User: This site on a UPF0033 domain-containing protein mixes charged side chains, nonpolar ones and exposed backbone across strands, helix and loops. How should an antibody Fv divide its effort between polar pairing and nonpolar packing?

Target sequence: MSQEQQMDETADRQLDITAETCPMTFVRTRLALDRMQPGEVLQVLMKGEEPRRNVPRTATEQGHTVLEMVELPEGLTRLRLRKGPA

Starting Fv: VH: EVTLKESGPALVKPTQTLTLTCTFSGFSASASNFQVGWIRQPPGKALEWLANIYQNDFKAYNPSLKNRLTISKDTSKNQVVLTMTNMDPVDTATYYCARMMDGAFAVWGQGTMVTVSS VL: DIQMTQSPSSLSASVGDRVTITCLASEDVYNDLAWYQQKPGKAPKLLIYAASRLSSGVPSRFSGSGSGTDYTLTISSLQPEDFATYYCQQSSFDPLTFGGGTKVEIK

Predicted starting complex, target first:
Amino acid sequence: MSQEQQMDETADRQLDITAETCPMTFVRTRLALDRMQPGEVLQVLMKGEEPRRNVPRTATEQGHTVLEMVELPEGLTRLRLRKGPA
Amino acid sequence: EVTLKESGPALVKPTQTLTLTCTFSGFSASASNFQVGWIRQPPGKALEWLANIYQNDFKAYNPSLKNRLTISKDTSKNQVVLTMTNMDPVDTATYYCARMMDGAFAVWGQGTMVTVSS
Amino acid sequence: DIQMTQSPSSLSASVGDRVTITCLASEDVYNDLAWYQQKPGKAPKLLIYAASRLSSGVPSRFSGSGSGTDYTLTISSLQPEDFATYYCQQSSFDPLTFGGGTKVEIK
Repeated sequence: MSQEQQMDETADRQLDITAETCPMTFVRTRLALDRMQPGEVLQVLMKGEEPRRNVPRTATEQGHTVLEMVELPEGLTRLRLRKGPA
Repeated sequence: EVTLKESGPALVKPTQTLTLTCTFSGFSASASNFQVGWIRQPPGKALEWLANIYQNDFKAYNPSLKNRLTISKDTSKNQVVLTMTNMDPVDTATYYCARMMDGAFAVWGQGTMVTVSS
Repeated sequence: DIQMTQSPSSLSASVGDRVTITCLASEDVYNDLAWYQQKPGKAPKLLIYAASRLSSGVPSRFSGSGSGTDYTLTISSLQPEDFATYYCQQSSFDPLTFGGGTKVEIK
């Protein structure tokens, strides 16, 4: 599966944090979700073990739902989040 | 062929801890899209979601039961384990594990009936 | 939590009839809606995912439709083997929730 196909799944917004480290992985994800309406989907591309563990956890703590999390080649992860109700 | 099978005790006394094991084949706990959940069904009643676990060990729990549930996986054994504390007769149900794909439970185990009584 | 209300709770129909079962969500579930068939003593079987997509190996007489809060499972020509209870389920928001079920009996 190509990188382009991996990013082509339906989402209302896309966020690439593969160049970020904690806390910016969390901060950028939260900022993206804050600009979204409930029910919209954010697709996050991230790299490394720390964001794989912490980004879905913190999003869930804030009331959002993990729709999908898929491990991709080269240490990448695609995460799809549904923005929870206000 | 993807299969899942639940195992555990058929009878549990109130206050005891239930441990259920889901053993699966035809897919790996290391699969990039791995997701397995537990669902229960009291006799004659509707289905109730309990918990999901993902490849990276991320876990989601039904909040009404969160303090009683623990889900884990053993990648080397192709197993997912559910533990439920402080069992009560109202927890009497058939317990299923199932593989979740594309937002749905695509393949289910046969289920295991757990009766909670004195 | 999103409540899923199925109707009817039960129905009786003849072989060959068109059967329609509805599922009403308390909020928009954005087509993250599945339908399951369950026969007595058996595990549920996935019929429809993503509101309208037919699961592998499921007969084409089954179809799903709807959007927003209103979803429908249709059996275009009821067969004797379709005697079962049907459940809808949303996967858009945690906790995942199921409808109360619709029991279909063959006359």

Model: Everything said here about binding, structures and outcomes alike, is computed rather than measured. Numbering is sequential along each chain, and antibody residues are marked heavy or light.

In the starting model, CDR-H2 lies against target R52, P56, T60, V66 and M69, while heavy S32 pairs backbones with target E71. The light chain gathers around target R82. Each variant is compared with the template, the best design so far.

User: What does light F93→V do?

Model: Predicted affinity is much lower. Light F93, in CDR-L3, rests against target R82 and P85, and with valine the complex cannot be modelled reliably. A short, branched side chain probably cannot span the surface that the ring covers.

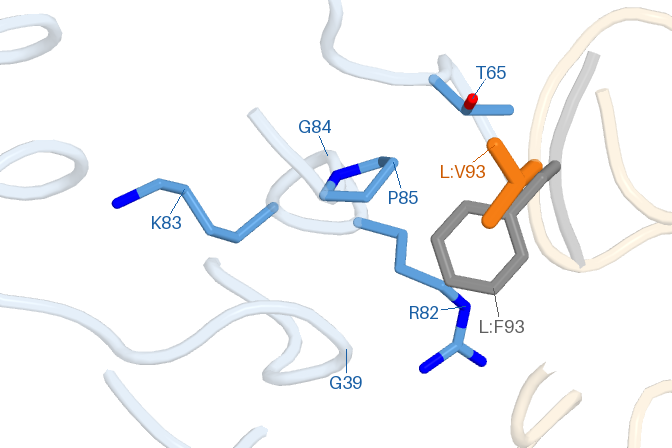
Light F93→V near target R82 and P85, with the old side chain gray, the new one orange and target residues blue. Each close-up shows one of several predicted models, with close polar atoms joined by dashes; a bond that most other predictions lack is treated as absent in the text.

User: And heavy Y54→N/N56→D?

Model: The pair is predicted to be very harmful. In CDR-H2, heavy Y54 touches target V66 and hydrogen-bonds to its backbone, and heavy N56 does the same with target R52. The variant has no dependable placement, so lost ring packing and added charge remain inseparable as possible causes.

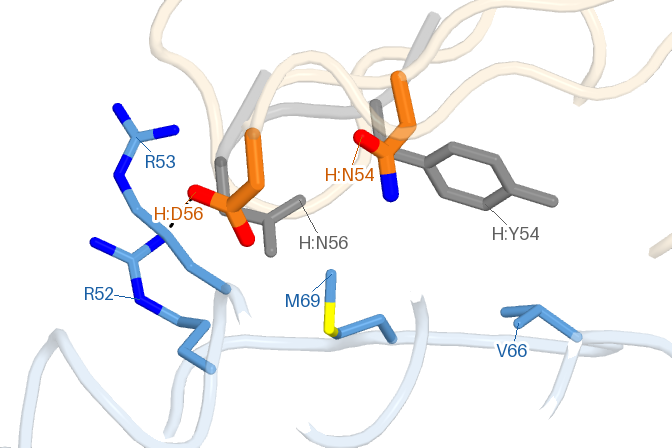
Heavy Y54→N/N56→D with target R52, V66 and M69.

User: What about light Y30→L, in CDR-L1?

Model: It gives much lower predicted affinity. The tyrosine lies against target G39 and R82 and hydrogen-bonds to the backbone of target P38. Leucine has neither the flat ring nor the hydroxyl, which may be why no clear binding mode emerges.

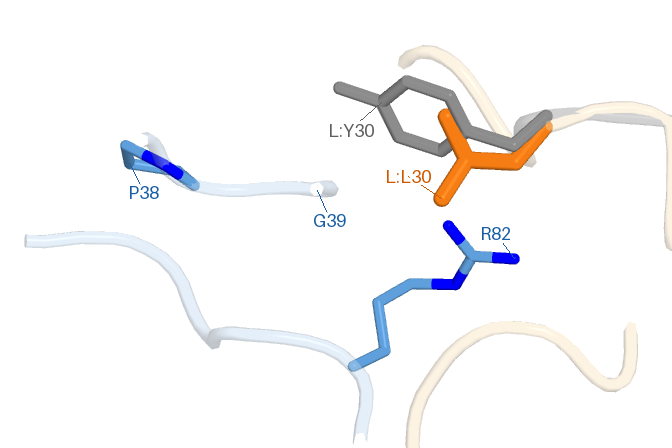
Light Y30→L laid onto the template's pose, beside target P38, G39 and R82.

User: How does light F93→L fare?

Model: Predicted affinity is lower, though the drop is smaller than with valine. Leucine's extra reach might replace some of the ring's contact with target R82 and P85, but the model is too uncertain to confirm that.

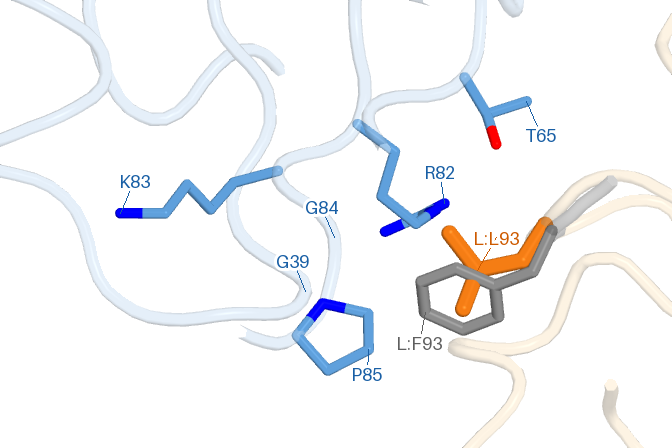
Light F93→L with target R82, G84 and P85.

User: And light Y30→L/F93→Y together?

Model: This variant is predicted to be very harmful. Both rings flanking target R82 are altered, and the antibody finds no convincing position. Since light Y30→L is very costly alone, this says little about tyrosine at light 93.

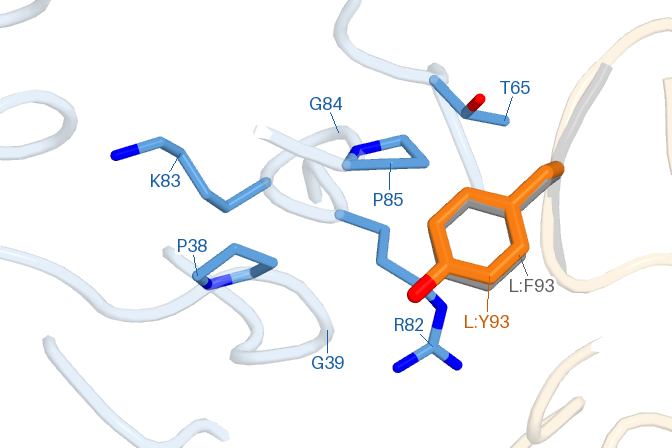
Light F93→Y with target P38, G39, R82 and P85.

User: What happens with light D32→G?

Model: Predicted affinity falls far below the template's. This CDR-L1 aspartate forms a salt bridge with target R82, which glycine cannot supply. The new arrangement is unresolved, but an arginine enclosed by the light chain plausibly needs a countercharge, and glycine may also loosen the loop.

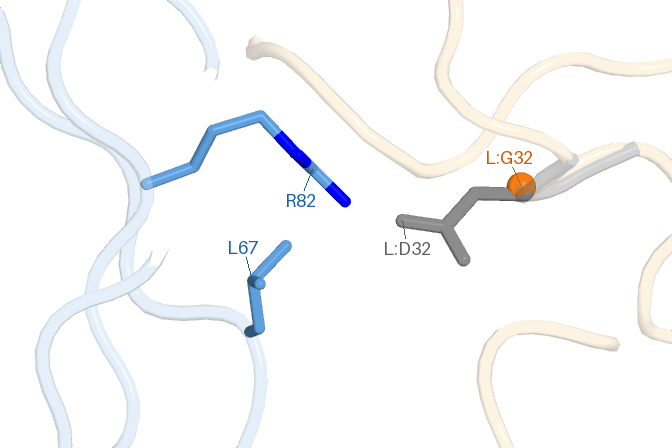
Light D32→G overlaid on the template's pose, with target L67 and R82.

User: What does heavy N56→F do?

Model: Predicted affinity is much higher, and this variant becomes the template. Asparagine touches target R52 and M69, and phenylalanine keeps both while reaching target E71 and T77. The hydrogen bond to the target R52 backbone goes, as does one from heavy Q55 to that arginine. Covering methionine and the carbon stems of the polar residues seems worth more than these bonds, which must compete with water.

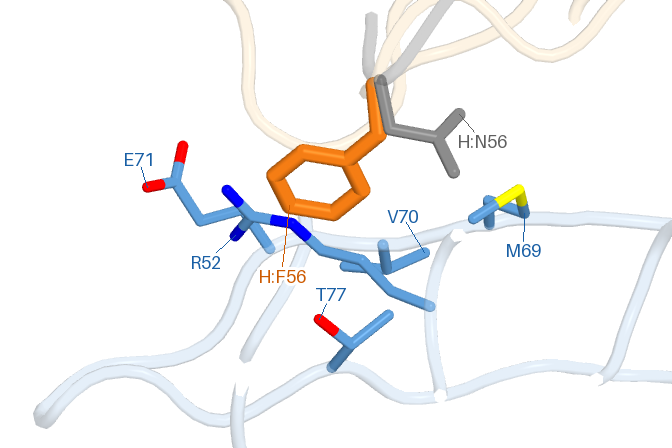
Heavy N56→F among target R52, M69, E71 and T77.

User: On that template, what about light F93→G?

Model: It is predicted to be very harmful. The ring here covers target R82, G84 and P85, whereas glycine only grazes target T65. Neighbouring light D94 also loses its backbone hydrogen bond and packing with target T65, suggesting that the phenylalanine helps hold CDR-L3 in position.

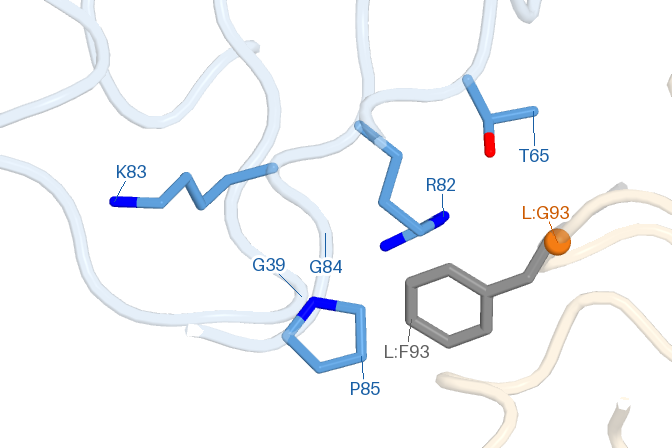
Light F93→G with target T65, R82, G84 and P85.

User: And heavy Q55→L?

Model: The mutation is predicted to be helpful and joins heavy F56 in the template. Glutamine touches target M69 and hydrogen-bonds to target E71, while leucine lies along the target strand at M69, V70 and E71. Heavy F58 regains contact with target T60, and light Y30 loses its bond to target P38. Again, nonpolar cover of this strand appears to outweigh a side-chain hydrogen bond.

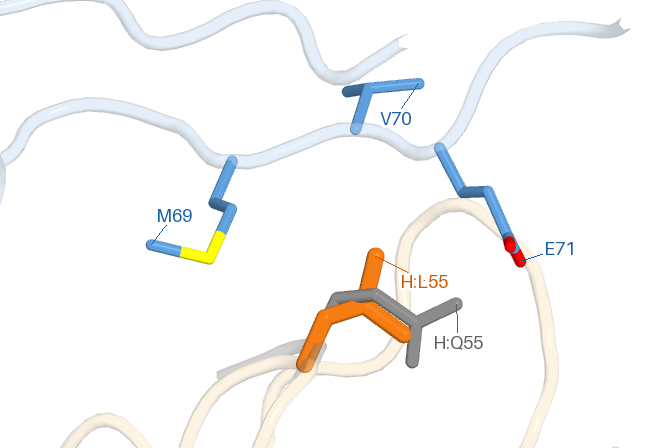
Heavy Q55→L beside target M69, V70 and E71.

User: What comes of heavy F56→W/light F93→W?

Model: Predicted affinity is lower. Heavy W56 keeps target R52, M69 and E71 but loses T77, and heavy Y54 no longer bonds to the target V66 backbone. Light W93 spreads over target G39, R82, G84 and P85, where this template's phenylalanine touches only R82. The bulkier rings may shift the fit despite that wider contact, though neither can be blamed individually.

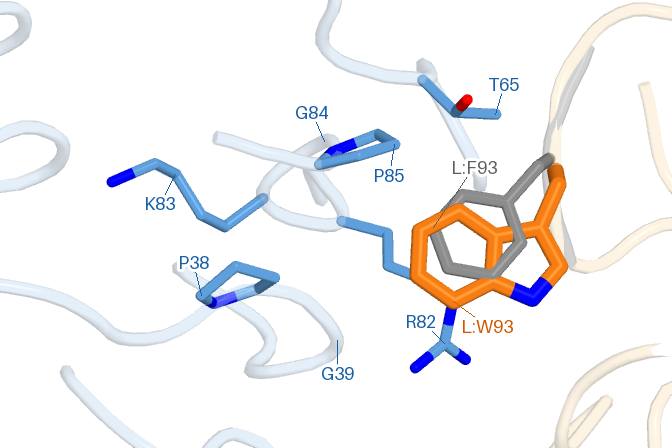
Light F93→W with target G39, R82, G84 and P85.

User: And heavy F56→Y/light F93→D?

Model: Together they are predicted to be very harmful. Heavy Y56 stays against target R52, M69 and T77 and adds a hydrogen bond to that threonine, but leaves target E71. Light D93 bonds to target T65 and gives up target R82, despite their opposite charges. The new bonds apparently fail to repay the lost packing, with each mutation's share unknown.

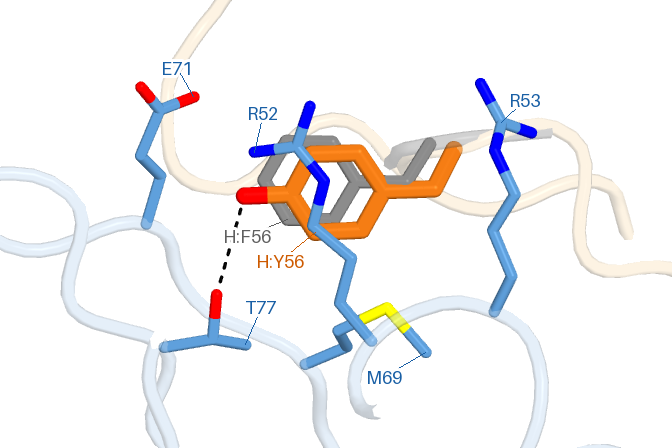
Heavy F56→Y with target R52, M69, E71 and T77.

User: How about heavy F34→M/F56→N?

Model: Predicted affinity is far lower. Heavy 34, in CDR-H1, makes no consistent target contact as either residue, and heavy N56 holds none of the ring's contacts. Heavy S32 trades its backbone pairing and packing with target E71 for another hydrogen bond to it, heavy N33 picks up target V70 and E71, and light S92 loses its backbone bond to target R82. Removing the heavy F56 ring is a likely cause, although heavy M34 may reshape its own loop.

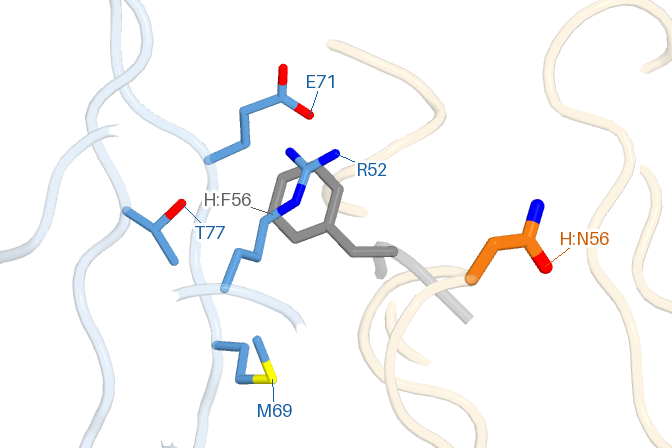
Heavy F56→N with target R52, M69, E71 and T77.

User: What does heavy L55→N/light F93→R give?

Model: Much lower predicted affinity. Heavy N55 replaces leucine's strand packing with a hydrogen bond to the target M69 backbone, and light R93 touches target P85 instead of R82, perhaps repelled by the like charge. Heavy Y54 also loses its bond to target V66, heavy F58 its contact with target T60, and light D94 its packing against target T65. Either mutation could drive these wider losses.

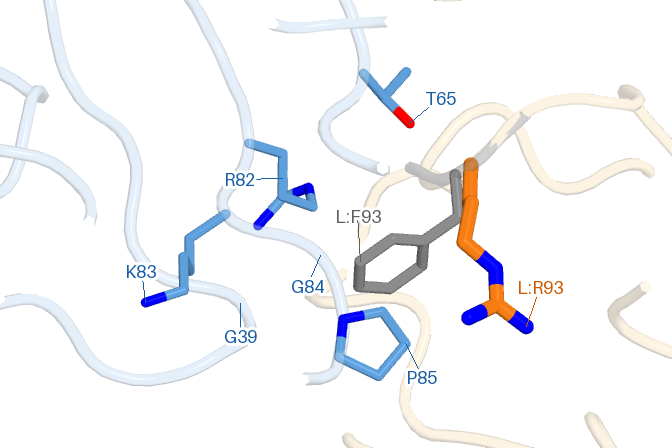
Light F93→R near target T65, R82 and P85.

User: And heavy L55→K/F56→K?

Model: The lysines are predicted to be very harmful, and no trustworthy complex results. They replace both side chains that cover target M69 and E71. Although that glutamate offers a countercharge, burying two amines near target R52 is probably expensive.

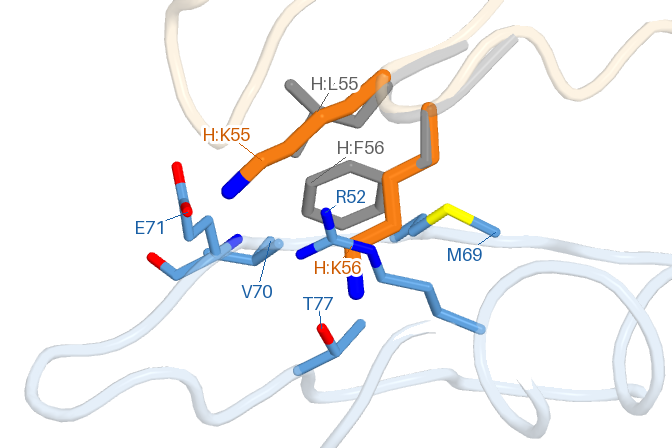
Heavy L55→K/F56→K laid onto the template's pose, with target R52, M69 and E71.

User: What about light F93→Q?

Model: Predicted affinity is lower. Glutamine gives up the ring's contact with target R82 and merely brushes target T65 and P85, while heavy F58 slips off target T60. Like leucine, it costs less than valine or glycine, hinting that length partly substitutes for a ring, though the templates differ.

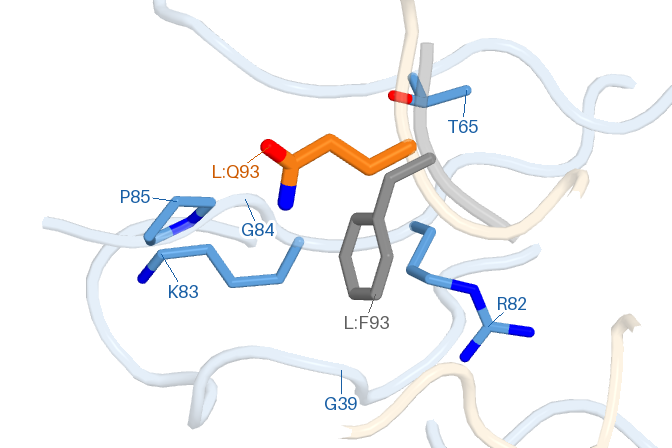
Light F93→Q with target T65, R82 and P85.

User: How does heavy F56→N/F58→Y compare?

Model: Its predicted affinity is much lower. Heavy N56 retains only target R52, whereas heavy Y58 meets target P56, T60, V66 and M69 just as phenylalanine does. Light Y30 recovers its bond to target P38. The contacts point toward lost packing at heavy 56, but a cost from the added hydroxyl cannot be excluded.

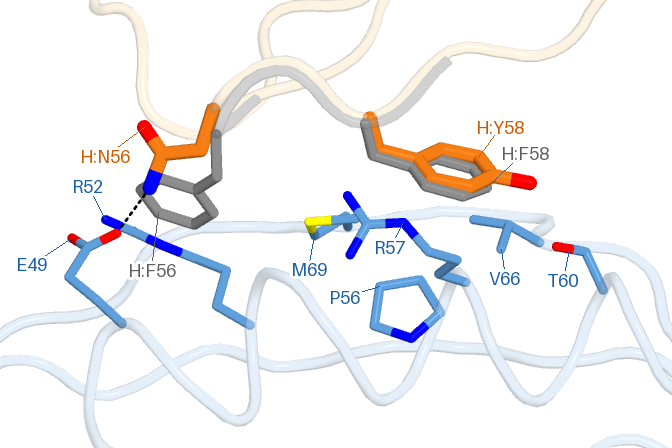
Heavy F56→N/F58→Y with target R52, P56, T60, V66 and M69.

User: And heavy L55→M?

Model: This mutation is predicted to be harmful. Methionine keeps target M69 and E71 but misses V70. Being nonpolar is evidently not enough, and a flexible, unbranched chain may pay more to settle against the strand.

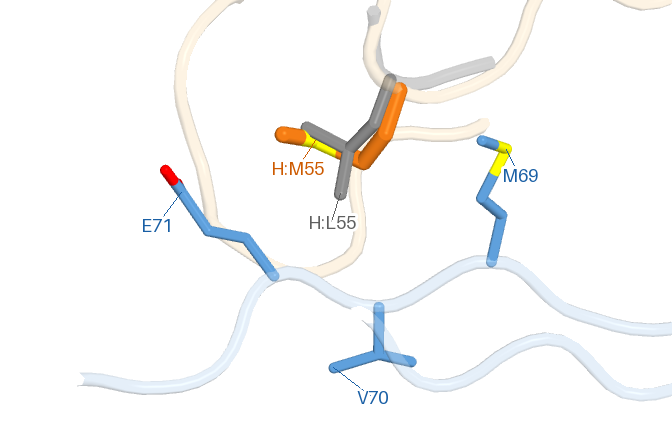
Heavy L55→M beside target M69, V70 and E71.

User: What does heavy L55→I/G103→L do?

Model: Predicted affinity is higher, so both mutations enter the template. Heavy I55 touches only target M69, giving up V70 and E71. In CDR-H3, heavy L103 reaches target L67, where glycine makes no lasting contact. That leucine pairing may supply the gain, but neither mutation is seen alone, so isoleucine could be helping or merely tolerated.

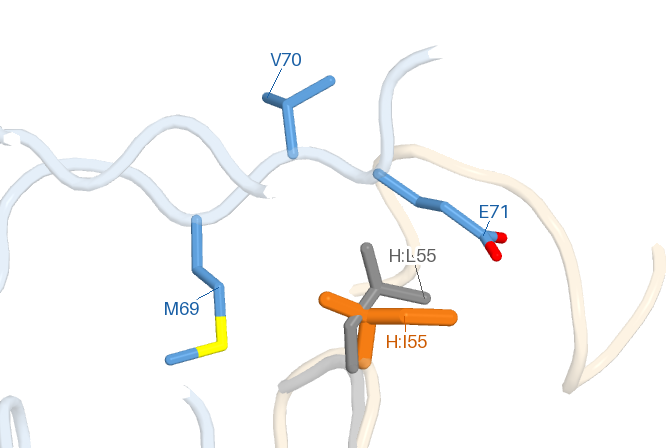
Heavy L55→I beside target M69, V70 and E71.

User: Which design ranks best overall?

Model: The one carrying heavy Q55→I/N56→F/G103→L, with the light chain unchanged. Its predicted affinity is much higher than the starting design's, and its interface is modelled with confidence.

Its sequence: VH: EVTLKESGPALVKPTQTLTLTCTFSGFSASASNFQVGWIRQPPGKALEWLANIYIFDFKAYNPSLKNRLTISKDTSKNQVVLTMTNMDPVDTATYYCARMMDLAFAVWGQGTMVTVSS VL: DIQMTQSPSSLSASVGDRVTITCLASEDVYNDLAWYQQKPGKAPKLLIYAASRLSSGVPSRFSGSGSGTDYTLTISSLQPEDFATYYCQQSSFDPLTFGGGTKVEIK

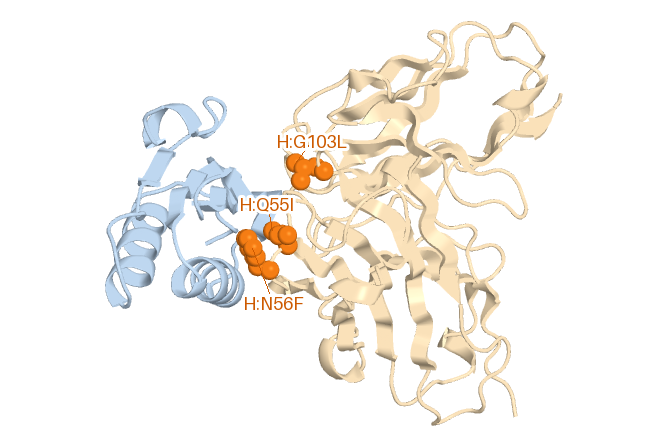
The whole complex, with the target pale blue, the antibody pale orange and the side chains of heavy Q55→I/N56→F/G103→L as orange spheres.

User: So what does this target want from a binder?

Model: The predictions favor nonpolar cover around target M69: phenylalanine at heavy 56, a branched aliphatic residue at heavy 55 and, less certainly, leucine at heavy 103 against target L67. Heavy Y54 and F58 extend that cover, while heavy S32 and light D94 add backbone hydrogen bonds, though none of these four is varied alone.

Around target R82, they favor aspartate at light 32 for the charge, flanked by tyrosine at light 30 and phenylalanine at light 93, with light S92 supplying hydrogen bonds. They disfavor shrinking those rings, removing the salt bridge, or placing polar side chains at heavy 55 and 56. Paired mutations also caution against charges or tryptophans at heavy 56 and light 93.